# Varying an antibody against a bacterial 4Fe-4S ferredoxin-type domain-containing protein

Target sequence: MKKLTIDETYCKGCGLCVDACPKGLLALCEEINRLGFTPATISPENLEACVSCALCAQVCPDVAIRVAREVKEK

Starting antibody Fv, numbered sequentially along each chain: VH: QVQLVQSGAEVRKPGASVKVSCKASGDTFSNLNLSWVRQAPGQGLEWMGSIVPRLGVPAYAQKFQGRVTITADESTSTAYMELSSLRSEDTAIYYCARLEHWERAFDSWGKGTLVTVSS VL: DIQMTQSPSTLSASIGDRVTITCRASEGIGSNLAWYQQKPGKAPKLLIYKASKLQSGAPSRFSGSGSGTDFTLTISSLQPDDFATYYCQQGYRHPYTFGGGTKLEIK

Predicted structure:
Amino acid sequence: MKKLTIDETYCKGCGLCVDACPKGLLALCEEINRLGFTPATISPENLEACVSCALCAQVCPDVAIRVAREVKEK
Amino acid sequence: QVQLVQSGAEVRKPGASVKVSCKASGDTFSNLNLSWVRQAPGQGLEWMGSIVPRLGVPAYAQKFQGRVTITADESTSTAYMELSSLRSEDTAIYYCARLEHWERAFDSWGKGTLVTVSS
Amino acid sequence: DIQMTQSPSTLSASIGDRVTITCRASEGIGSNLAWYQQKPGKAPKLLIYKASKLQSGAPSRFSGSGSGTDFTLTISSLQPDDFATYYCQQGYRHPYTFGGGTKLEIK
Repeated sequence: MKKLTIDETYCKGCGLCVDACPKGLLALCEEINRLGFTPATISPENLEACVSCALCAQVCPDVAIRVAREVKEK
Repeated sequence: QVQLVQSGAEVRKPGASVKVSCKASGDTFSNLNLSWVRQAPGQGLEWMGSIVPRLGVPAYAQKFQGRVTITADESTSTAYMELSSLRSEDTAIYYCARLEHWERAFDSWGKGTLVTVSS
Repeated sequence: DIQMTQSPSTLSASIGDRVTITCRASEGIGSNLAWYQQKPGKAPKLLIYKASKLQSGAPSRFSGSGSGTDFTLTISSLQPDDFATYYCQQGYRHPYTFGGGTKLEIK
């Protein structure tokens, strides 16, 4: 399971998770999706820097963010 | 509306530290995104970092990492910014401001706290 | 970090003029741009957010446009109260950054 997953089908782009990340790893998508929102996103590079603190998931009103520790045994 | 009341002007010598306060009212303190933005005399605006009190973990601009500490005290609805190892170029007005998450913008500002660093 | 470049740095204009100020981001920021007005000795005041949305209480003569990297603040008919310094700001990602400012002076 990835350290951080954002479900774009639920995310309305409120920006709370962008604000919450102490490492500043999240951004909003530049372009509006088919639902009229700009969901949160994380680049592959920034995902590598994620420490799985889950602050972003804690603030998400859309319950669109899942956080897990990366499992390397697989 | 969110109102932000800042502590008074400070004078410090180089190498010292300063701690500025920002008392918030008009909304639930725990949920605010409170940022610190400074402005040197005759200069533009520079974001230093922020905190959301209920999360308790600040975010810092890399330029200030290691010198700035941002904290929040929920019992007094007050955020603090402490800047250490002061230099003359740290002379500035230090604003606290609330970032409104949908707007992605600072819609409420304190009046600012002048910090003067002189030898 | 996303650099915000404003132009012009200083602009002279007369009451009644239509004024345009530009802001360019070093990378795409969508519509996550705000405009602020600041008068000497005062805190900045939010005028426009999300590139084009007028903040409550701001005069309707202010408008904003643009997306991606290029943004414009327009004052349709300059009033005496509008002589101030204007800043753009990106709210796309940390660190939030501001343009260098445009000082609007009376001609």

All structures and binding outcomes here come from computer prediction, not from measurement.

## VH Ala59Ser and Arg104Glu, VL Ile29Leu and Tyr92Asn

How does this variant compare with the reference, our best design so far and for now the starting one? VH Arg104 forms a salt bridge with target Asp19 and a hydrogen bond to the Gly15 backbone. VL Tyr92 lies against target Ala27, Leu28 and Glu30, bonding to the Leu28 backbone. VH Ala59 rests on target Pro22, and VL Ile29 grazes Glu30.

Result: Predicted binding is greatly reduced, and no reliable pose emerges. Glutamate would repel target Asp19, a plausible cause, though any of the four replacements could contribute.

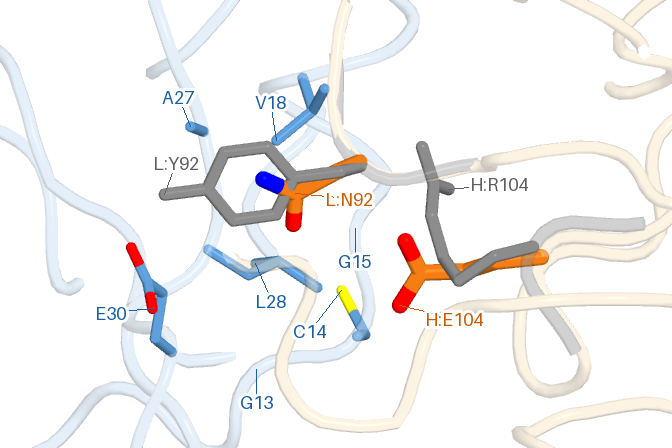
VH Arg104Glu and VL Tyr92Asn overlaid on the reference pose near target Gly15, Leu28 and Glu30, with old side chains gray, new ones orange and target residues blue. Dashes in these pictures mark polar contacts in a single prediction; the discussion ignores those that don't recur across predictions.

## VL Ile29Leu and Arg93Met

What happens at the fringe of the interface? VL Ile29 only brushes target Glu30, as VL Arg93 does Val18, Leu26 and Ala27.

Result: Predicted binding is essentially unchanged, so the reference stays. Met93 settles against target Ala27 and Leu29 remains marginal, while VL Tyr92 loses its hydrogen bond to target Leu28. The gain and loss may cancel.

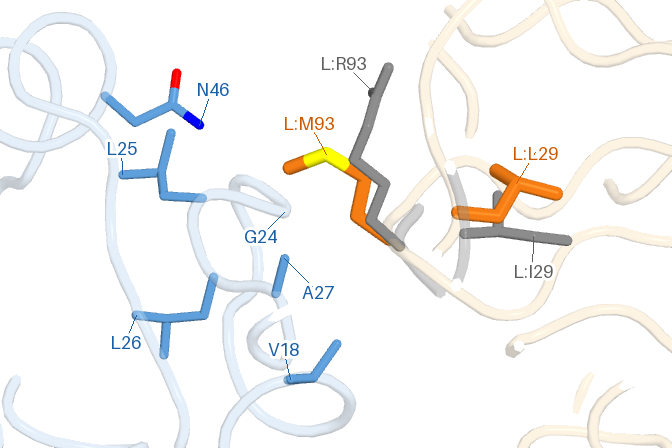
VL Arg93Met and Ile29Leu, with target Val18, Leu26 and Ala27.

## VH Ala59Val

Does a branched side chain suit this spot in CDR-H2, where alanine rests on target Pro22?

Result: Predicted binding holds about level, and the replacement is not kept. Valine skims target Asp19 through Pro22, and VL His94 gains a hydrogen bond to the Cys21 backbone. Possibly offsetting this, VH Asn33, Leu55 and Arg104 lose contacts with target Asp19, Ala20 and Gly15, respectively.

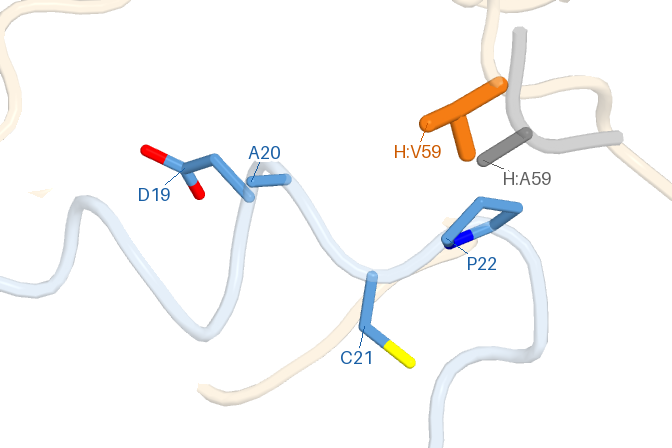
VH Ala59Val beside target Asp19, Ala20, Cys21 and Pro22.

## VH Arg54Tyr and Trp102Arg, VL Gly28Leu and Tyr96Arg

Can arginines stand in for two aromatic residues? VH Trp102 covers target Lys12, Gly13 and Cys14, and VL Tyr96 hydrogen-bonds to Asp19. VH Arg54 lightly touches target Gln58 and Val59, and VL Gly28 grazes Glu30.

Result: The variant is predicted to impair binding severely and has no dependable pose. One suspect among the four is VH Arg102, which gives up a broad ring and brings positive charge toward target Lys12.

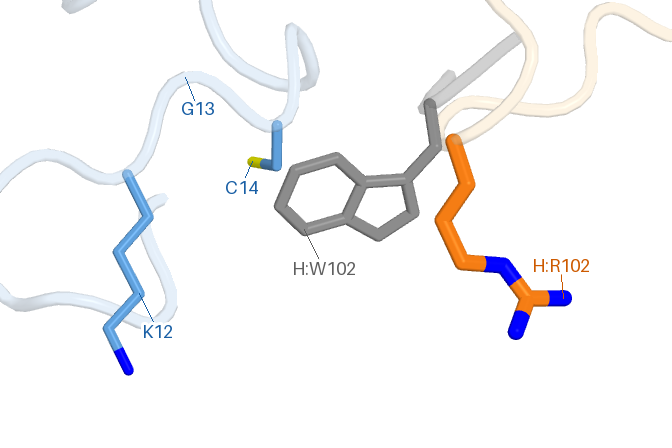
VH Trp102Arg overlaid on the reference pose by target Lys12, Gly13 and Cys14.

## VH Arg104Phe, VL Ile29Leu, Arg93Lys and Tyr96Leu

What if both polar partners of target Asp19, VH Arg104 and VL Tyr96, become hydrophobic? The other two residues, VL Ile29 and Arg93, make only glancing contacts.

Result: Predicted binding falls sharply, with no trustworthy pose. Neither phenylalanine nor leucine can hydrogen-bond to the Asp19 carboxylate, and covering an unpaired charge would be costly.

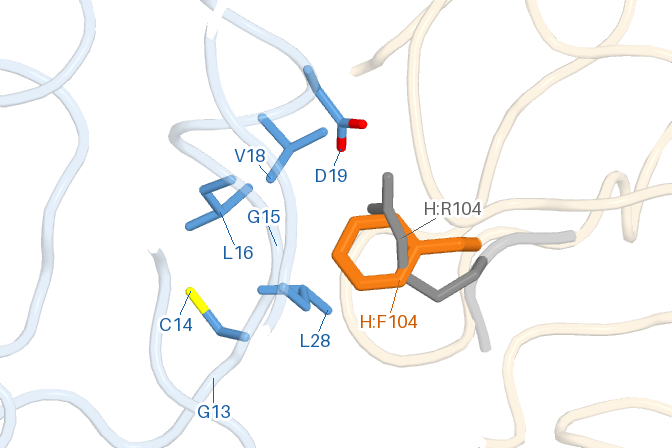
VH Arg104Phe overlaid on the reference pose near target Gly15, Asp19 and Leu28.

## VH Leu55Tyr

Is an aromatic ring a match for VH Leu55, which nestles against the target's helical residues Ala20, Leu55, Gln58 and Val59?

Result: Predicted binding is reduced, and the pose becomes uncertain. Tyrosine may be too long and rigid for this largely aliphatic patch.

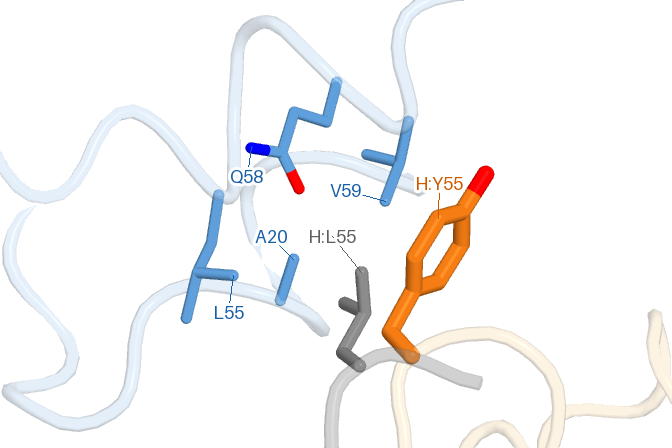
VH Leu55Tyr with target Ala20, Leu55, Gln58 and Val59.

## VH Pro58Arg, His101Phe and Arg104Ser, VL Gly30Phe

How do these four replacements fare together? In CDR-H3, His101 bonds to the target Cys14 backbone and leans on Leu16, while Arg104 holds Gly15 and Asp19. VH Pro58 and VL Gly30 just reach target Pro22 and Glu30, respectively.

Result: A large drop in binding is predicted, without a credible pose. Phenylalanine lacks histidine's hydrogen-bonding nitrogens, and serine lacks arginine's reach and charge, so CDR-H3 probably loses its polar anchors.

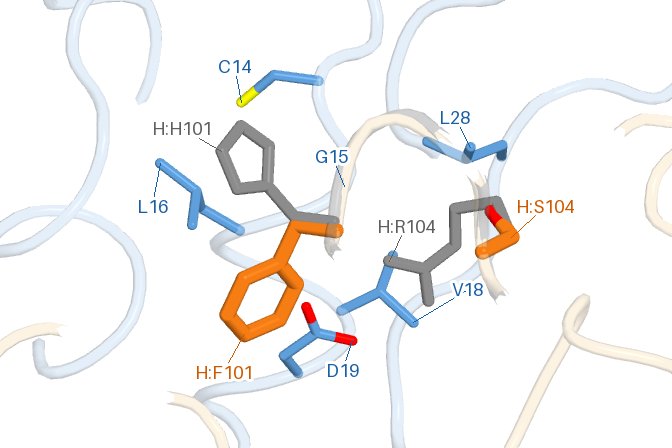
VH His101Phe and Arg104Ser overlaid on the reference pose around target Cys14, Gly15, Leu16 and Asp19.

## VL Tyr92Trp

What does a larger ring do in CDR-L3? VL Tyr92 lies along target Ala27, Leu28 and Glu30 and bonds to the Leu28 backbone.

Result: Predicted binding is about the same, and tyrosine stays. Tryptophan reproduces those contacts, so its extra surface apparently finds nothing more to grip.

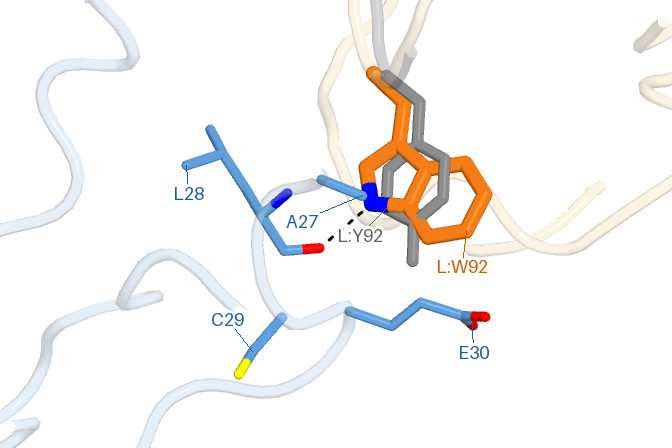
VL Tyr92Trp alongside target Ala27 through Glu30.

## VL Tyr96Val

Can a small hydrophobic residue replace VL Tyr96, which hydrogen-bonds to target Asp19?

Result: This replacement is predicted to impair binding and leaves the pose unresolved. Valine is short and has no side-chain donor, which suggests that Asp19 needs a polar partner here.

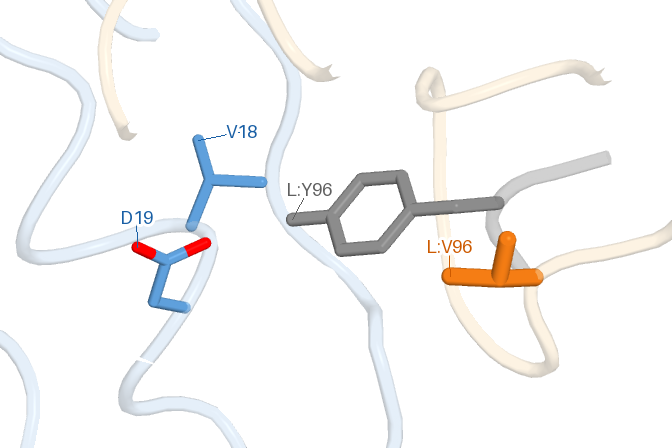
VL Tyr96Val near target Val18 and Asp19.

## VH Arg54Pro and Arg104Thr

What follows from removing two arginines? VH Arg54 skims target Gln58 and Val59, while VH Arg104 engages Asp19 and the Gly15 backbone.

Result: Predicted binding is much reduced, and no convincing pose appears. Losing the salt bridge is a likely reason, although proline could also distort CDR-H2.

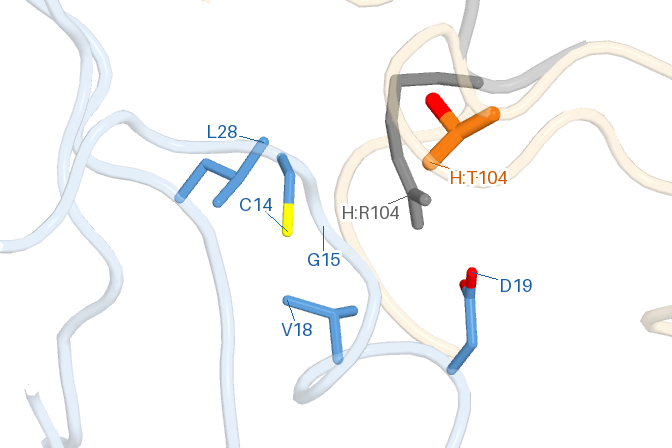
VH Arg104Thr overlaid on the reference pose near target Gly15 and Asp19.

## VH Gly56Asn and Ala59Val, VL Ser31Asn and Tyr96Lys

How does lysine serve where VL Tyr96 hydrogen-bonds to target Asp19? Of the other three residues, VH Ala59 rests on target Pro22, while VH Gly56 and VL Ser31 make no lasting contact.

Result: Predicted binding is improved, and all four replacements enter the reference. Lys96 forms a salt bridge with target Asp19, which also gains packing from VH Leu99 and a backbone hydrogen bond from VL His94. VH Val59 sits on target Pro22, and neither asparagine makes steady contact. The three VH contacts lost with Ala59Val alone are lost again.

The new salt bridge is the likeliest cause, but it is not isolated. Arginine at VL 96 belonged to a much poorer variant, so positive charge is no guarantee.

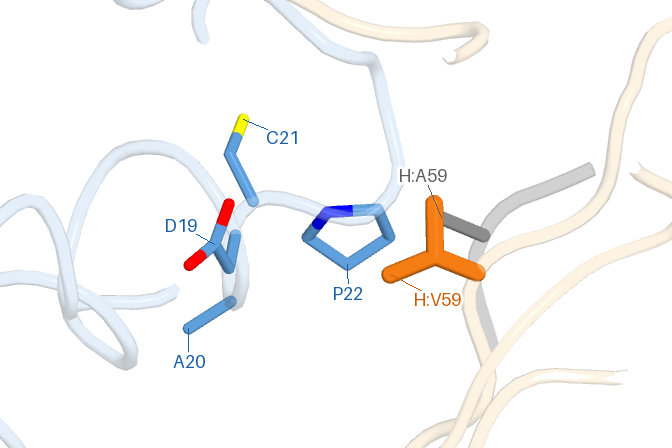
VH Ala59Val next to target Asp19 through Pro22.

## VH Val57Leu, VL Gly30Thr

Is there room for more bulk at these positions? VH Val57 sits against target Pro22 and Leu55, and VL Gly30 grazes Glu30.

Result: Predicted binding deteriorates greatly, with no settled pose. Leucine's shape may fit poorly, or threonine may restrict a loop that relies on glycine's flexibility.

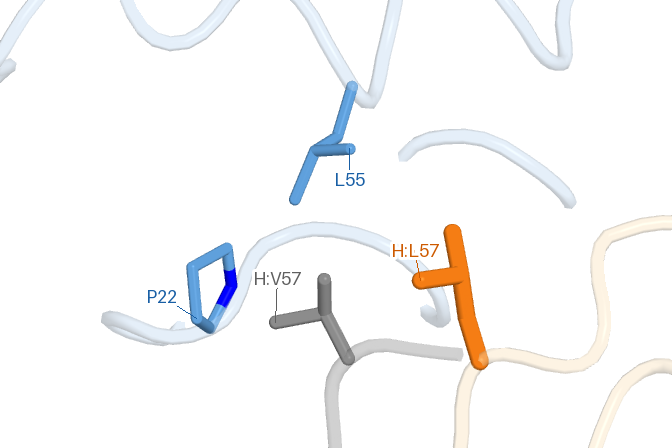
VH Val57Leu with target Pro22 and Leu55.

## VH Val57Ile, VL Tyr92Asn

What about isoleucine on target Pro22 and Leu55, paired with a smaller residue where VL Tyr92 covers target Ala27, Leu28 and Glu30?

Result: The pair is predicted to improve binding and becomes the reference. Ile57 keeps valine's contacts. Asn92 packs against target Leu28 and makes two hydrogen bonds to its backbone, one from its own main chain. VL Gly30 now pairs backbones with target Glu30, and VH Arg104 bonds to the Cys14 backbone.

In exchange, VL Glu27 approaches the like-charged target Glu30, and VH Leu55, Leu99 and Trp102 lose packing on target Gln58, Asp19 and Gly13, respectively. Removing the ring may let the backbones draw closer, though isoleucine could share the credit.

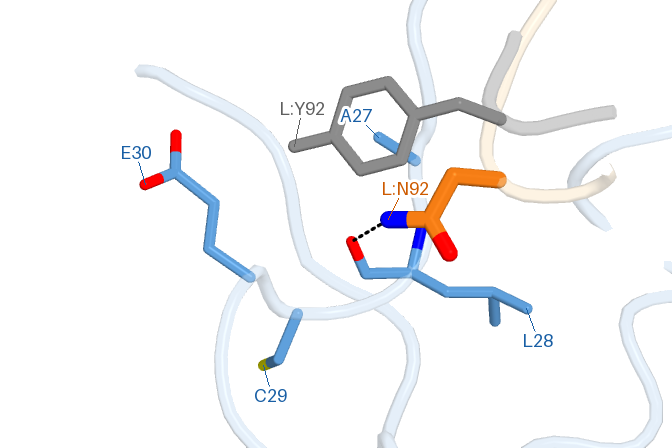
VL Tyr92Asn alongside target Ala27 through Glu30.

## VH Val59Ala, VL Asn92Leu

What if VH Val59, on target Pro22, reverts to alanine while leucine replaces VL Asn92, the hydrogen-bonding partner of target Leu28?

Result: Predicted binding is greatly reduced, and the pose is unreliable. Leucine is close to asparagine in size but cannot form side-chain hydrogen bonds, which may matter beside the target backbone. Reduced packing on Pro22 could add to the loss.

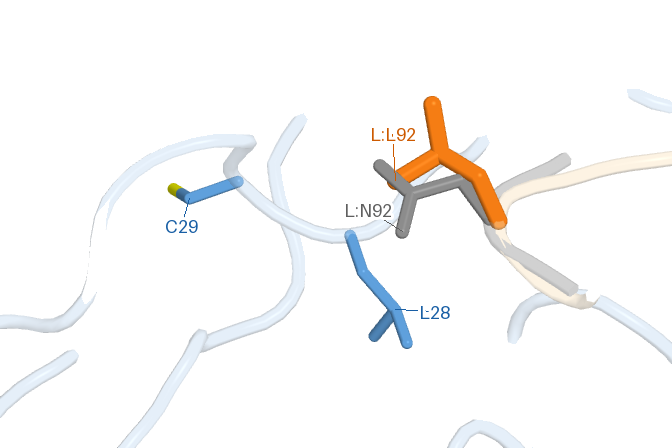
VL Asn92Leu by target Leu28 and Cys29.

## VH Val59Ala, VL Arg93Thr

How does the same reversion at target Pro22 combine with shortening VL Arg93, which now packs against target Ala27?

Result: Binding is predicted to weaken. Thr93 keeps that contact and bonds to the target Leu26 backbone, VH Asn33 bonds to target Asp19, and VH Leu55 regains Ala20. Ala59, however, only brushes target Cys21 and Pro22. Valine may matter more here than in the starting design, but the contacts do not settle the cause.

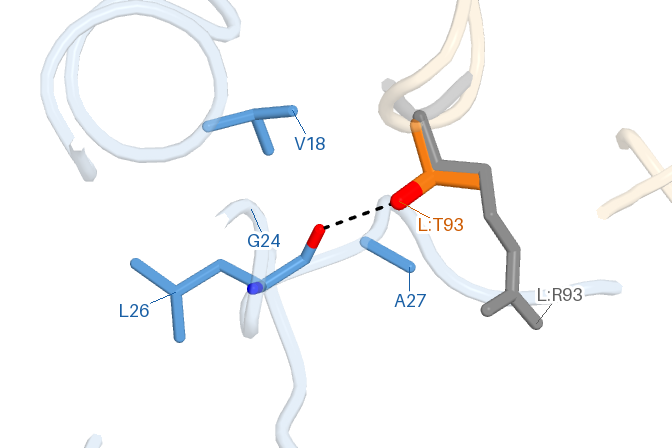
VL Arg93Thr among target Val18, Gly24, Leu26 and Ala27.

## VH Arg104Trp, VL His94Thr

Can tryptophan do arginine's job? VH Arg104 pairs with target Asp19, bonds to the Cys14 backbone and lies against Gly15 and Leu28. VL His94 bonds to the target Val18 backbone and touches Asp19 and Gly24.

Result: Predicted binding drops steeply. Trp104 bonds to the target Gly13 and Cys14 backbones and packs there and on Leu28, while VH Asn33 bonds to Asp19. But the salt bridge is gone, Thr94 hardly reaches the target, VH Trp102 loses target Lys12, and VL Asn32 loses its bond to Thr38. The neutral contacts apparently cannot cover these losses.

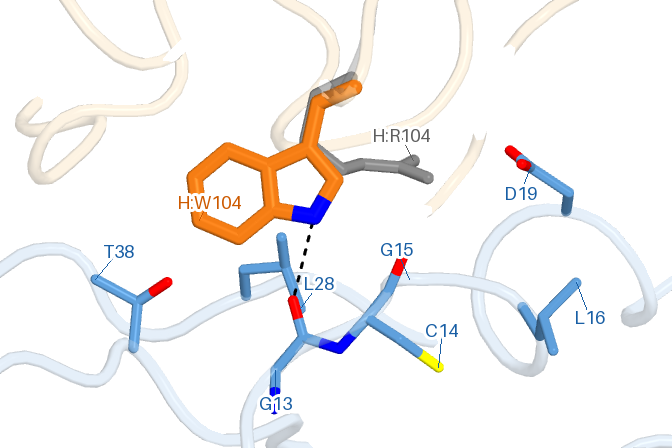
VH Arg104Trp with target Gly13, Cys14, Asp19 and Leu28.

## VL Asn92Ser

What does a shorter polar residue do where VL Asn92 packs against target Leu28 and bonds twice to its backbone?

Result: Predicted binding is improved, and serine is carried forward. Both hydrogen bonds survive, although the packing on Leu28 disappears, as does that of VL His94 on target Asp19. No new contact explains the gain; serine may simply make the same bonds with less crowding.

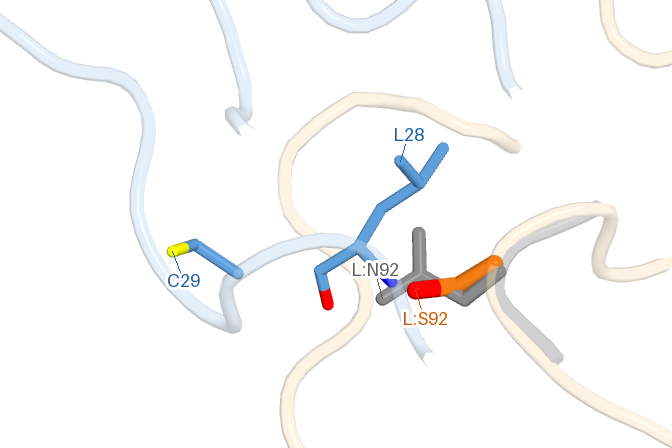
VL Asn92Ser beside target Leu28 and Cys29.

## VH Trp102Tyr

Does a smaller aromatic residue suit the place where VH Trp102 spans target Lys12 and Cys14?

Result: The change is predicted to impair binding. Tyrosine retains only Cys14, although VH Asn33 gains a bond to target Asp19 and VH Leu55 regains Ala20. Tryptophan's wider ring seems necessary to reach Lys12.

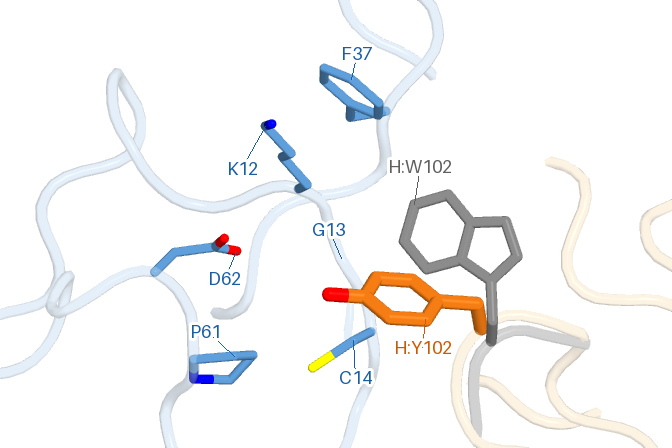
VH Trp102Tyr near target Lys12, Gly13 and Cys14.

## The resulting design and what the target wants

The best design carries VH Gly56Asn, Val57Ile and Ala59Val with VL Ser31Asn, Tyr92Ser and Tyr96Lys. Its predicted binding is greatly improved over the start, with moderate confidence in the modelled interface.

Final sequence: VH: QVQLVQSGAEVRKPGASVKVSCKASGDTFSNLNLSWVRQAPGQGLEWMGSIVPRLNIPVYAQKFQGRVTITADESTSTAYMELSSLRSEDTAIYYCARLEHWERAFDSWGKGTLVTVSS VL: DIQMTQSPSTLSASIGDRVTITCRASEGIGNNLAWYQQKPGKAPKLLIYKASKLQSGAPSRFSGSGSGTDFTLTISSLQPDDFATYYCQQGSRHPKTFGGGTKLEIK

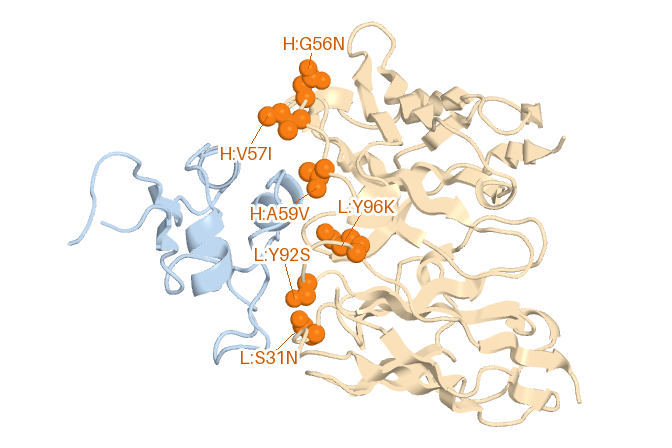
The whole final complex, with the target pale blue, the antibody pale orange and side chains that differ from the start as orange spheres.

The predictions favor flanking target Asp19 with two positive side chains, VH Arg104 and VL Lys96. Every variant lacking Arg104 fares much worse, though each also carries other replacements.

Along target Leu28 to Glu30, they favor backbone hydrogen bonds, made by a small polar residue at VL 92, preferably serine, and by glycine at VL 30. Nearby, VL Asn31 touches target Ile32, VL Asn32 bonds to Thr38, and VL Arg93 and His94 rest on Ala27 and Gly24.

The remaining contacts are mostly packing: VH Trp102 on target Lys12 and Cys14, VH His101 on Cys14 and Leu16, and aliphatic VH Leu55 and Ile57 on the target's Pro22, Leu55 and Val59 patch. The predictions argue against tyrosine at VH 55 or 102 and against hydrophobic or acidic replacements for the partners of Asp19.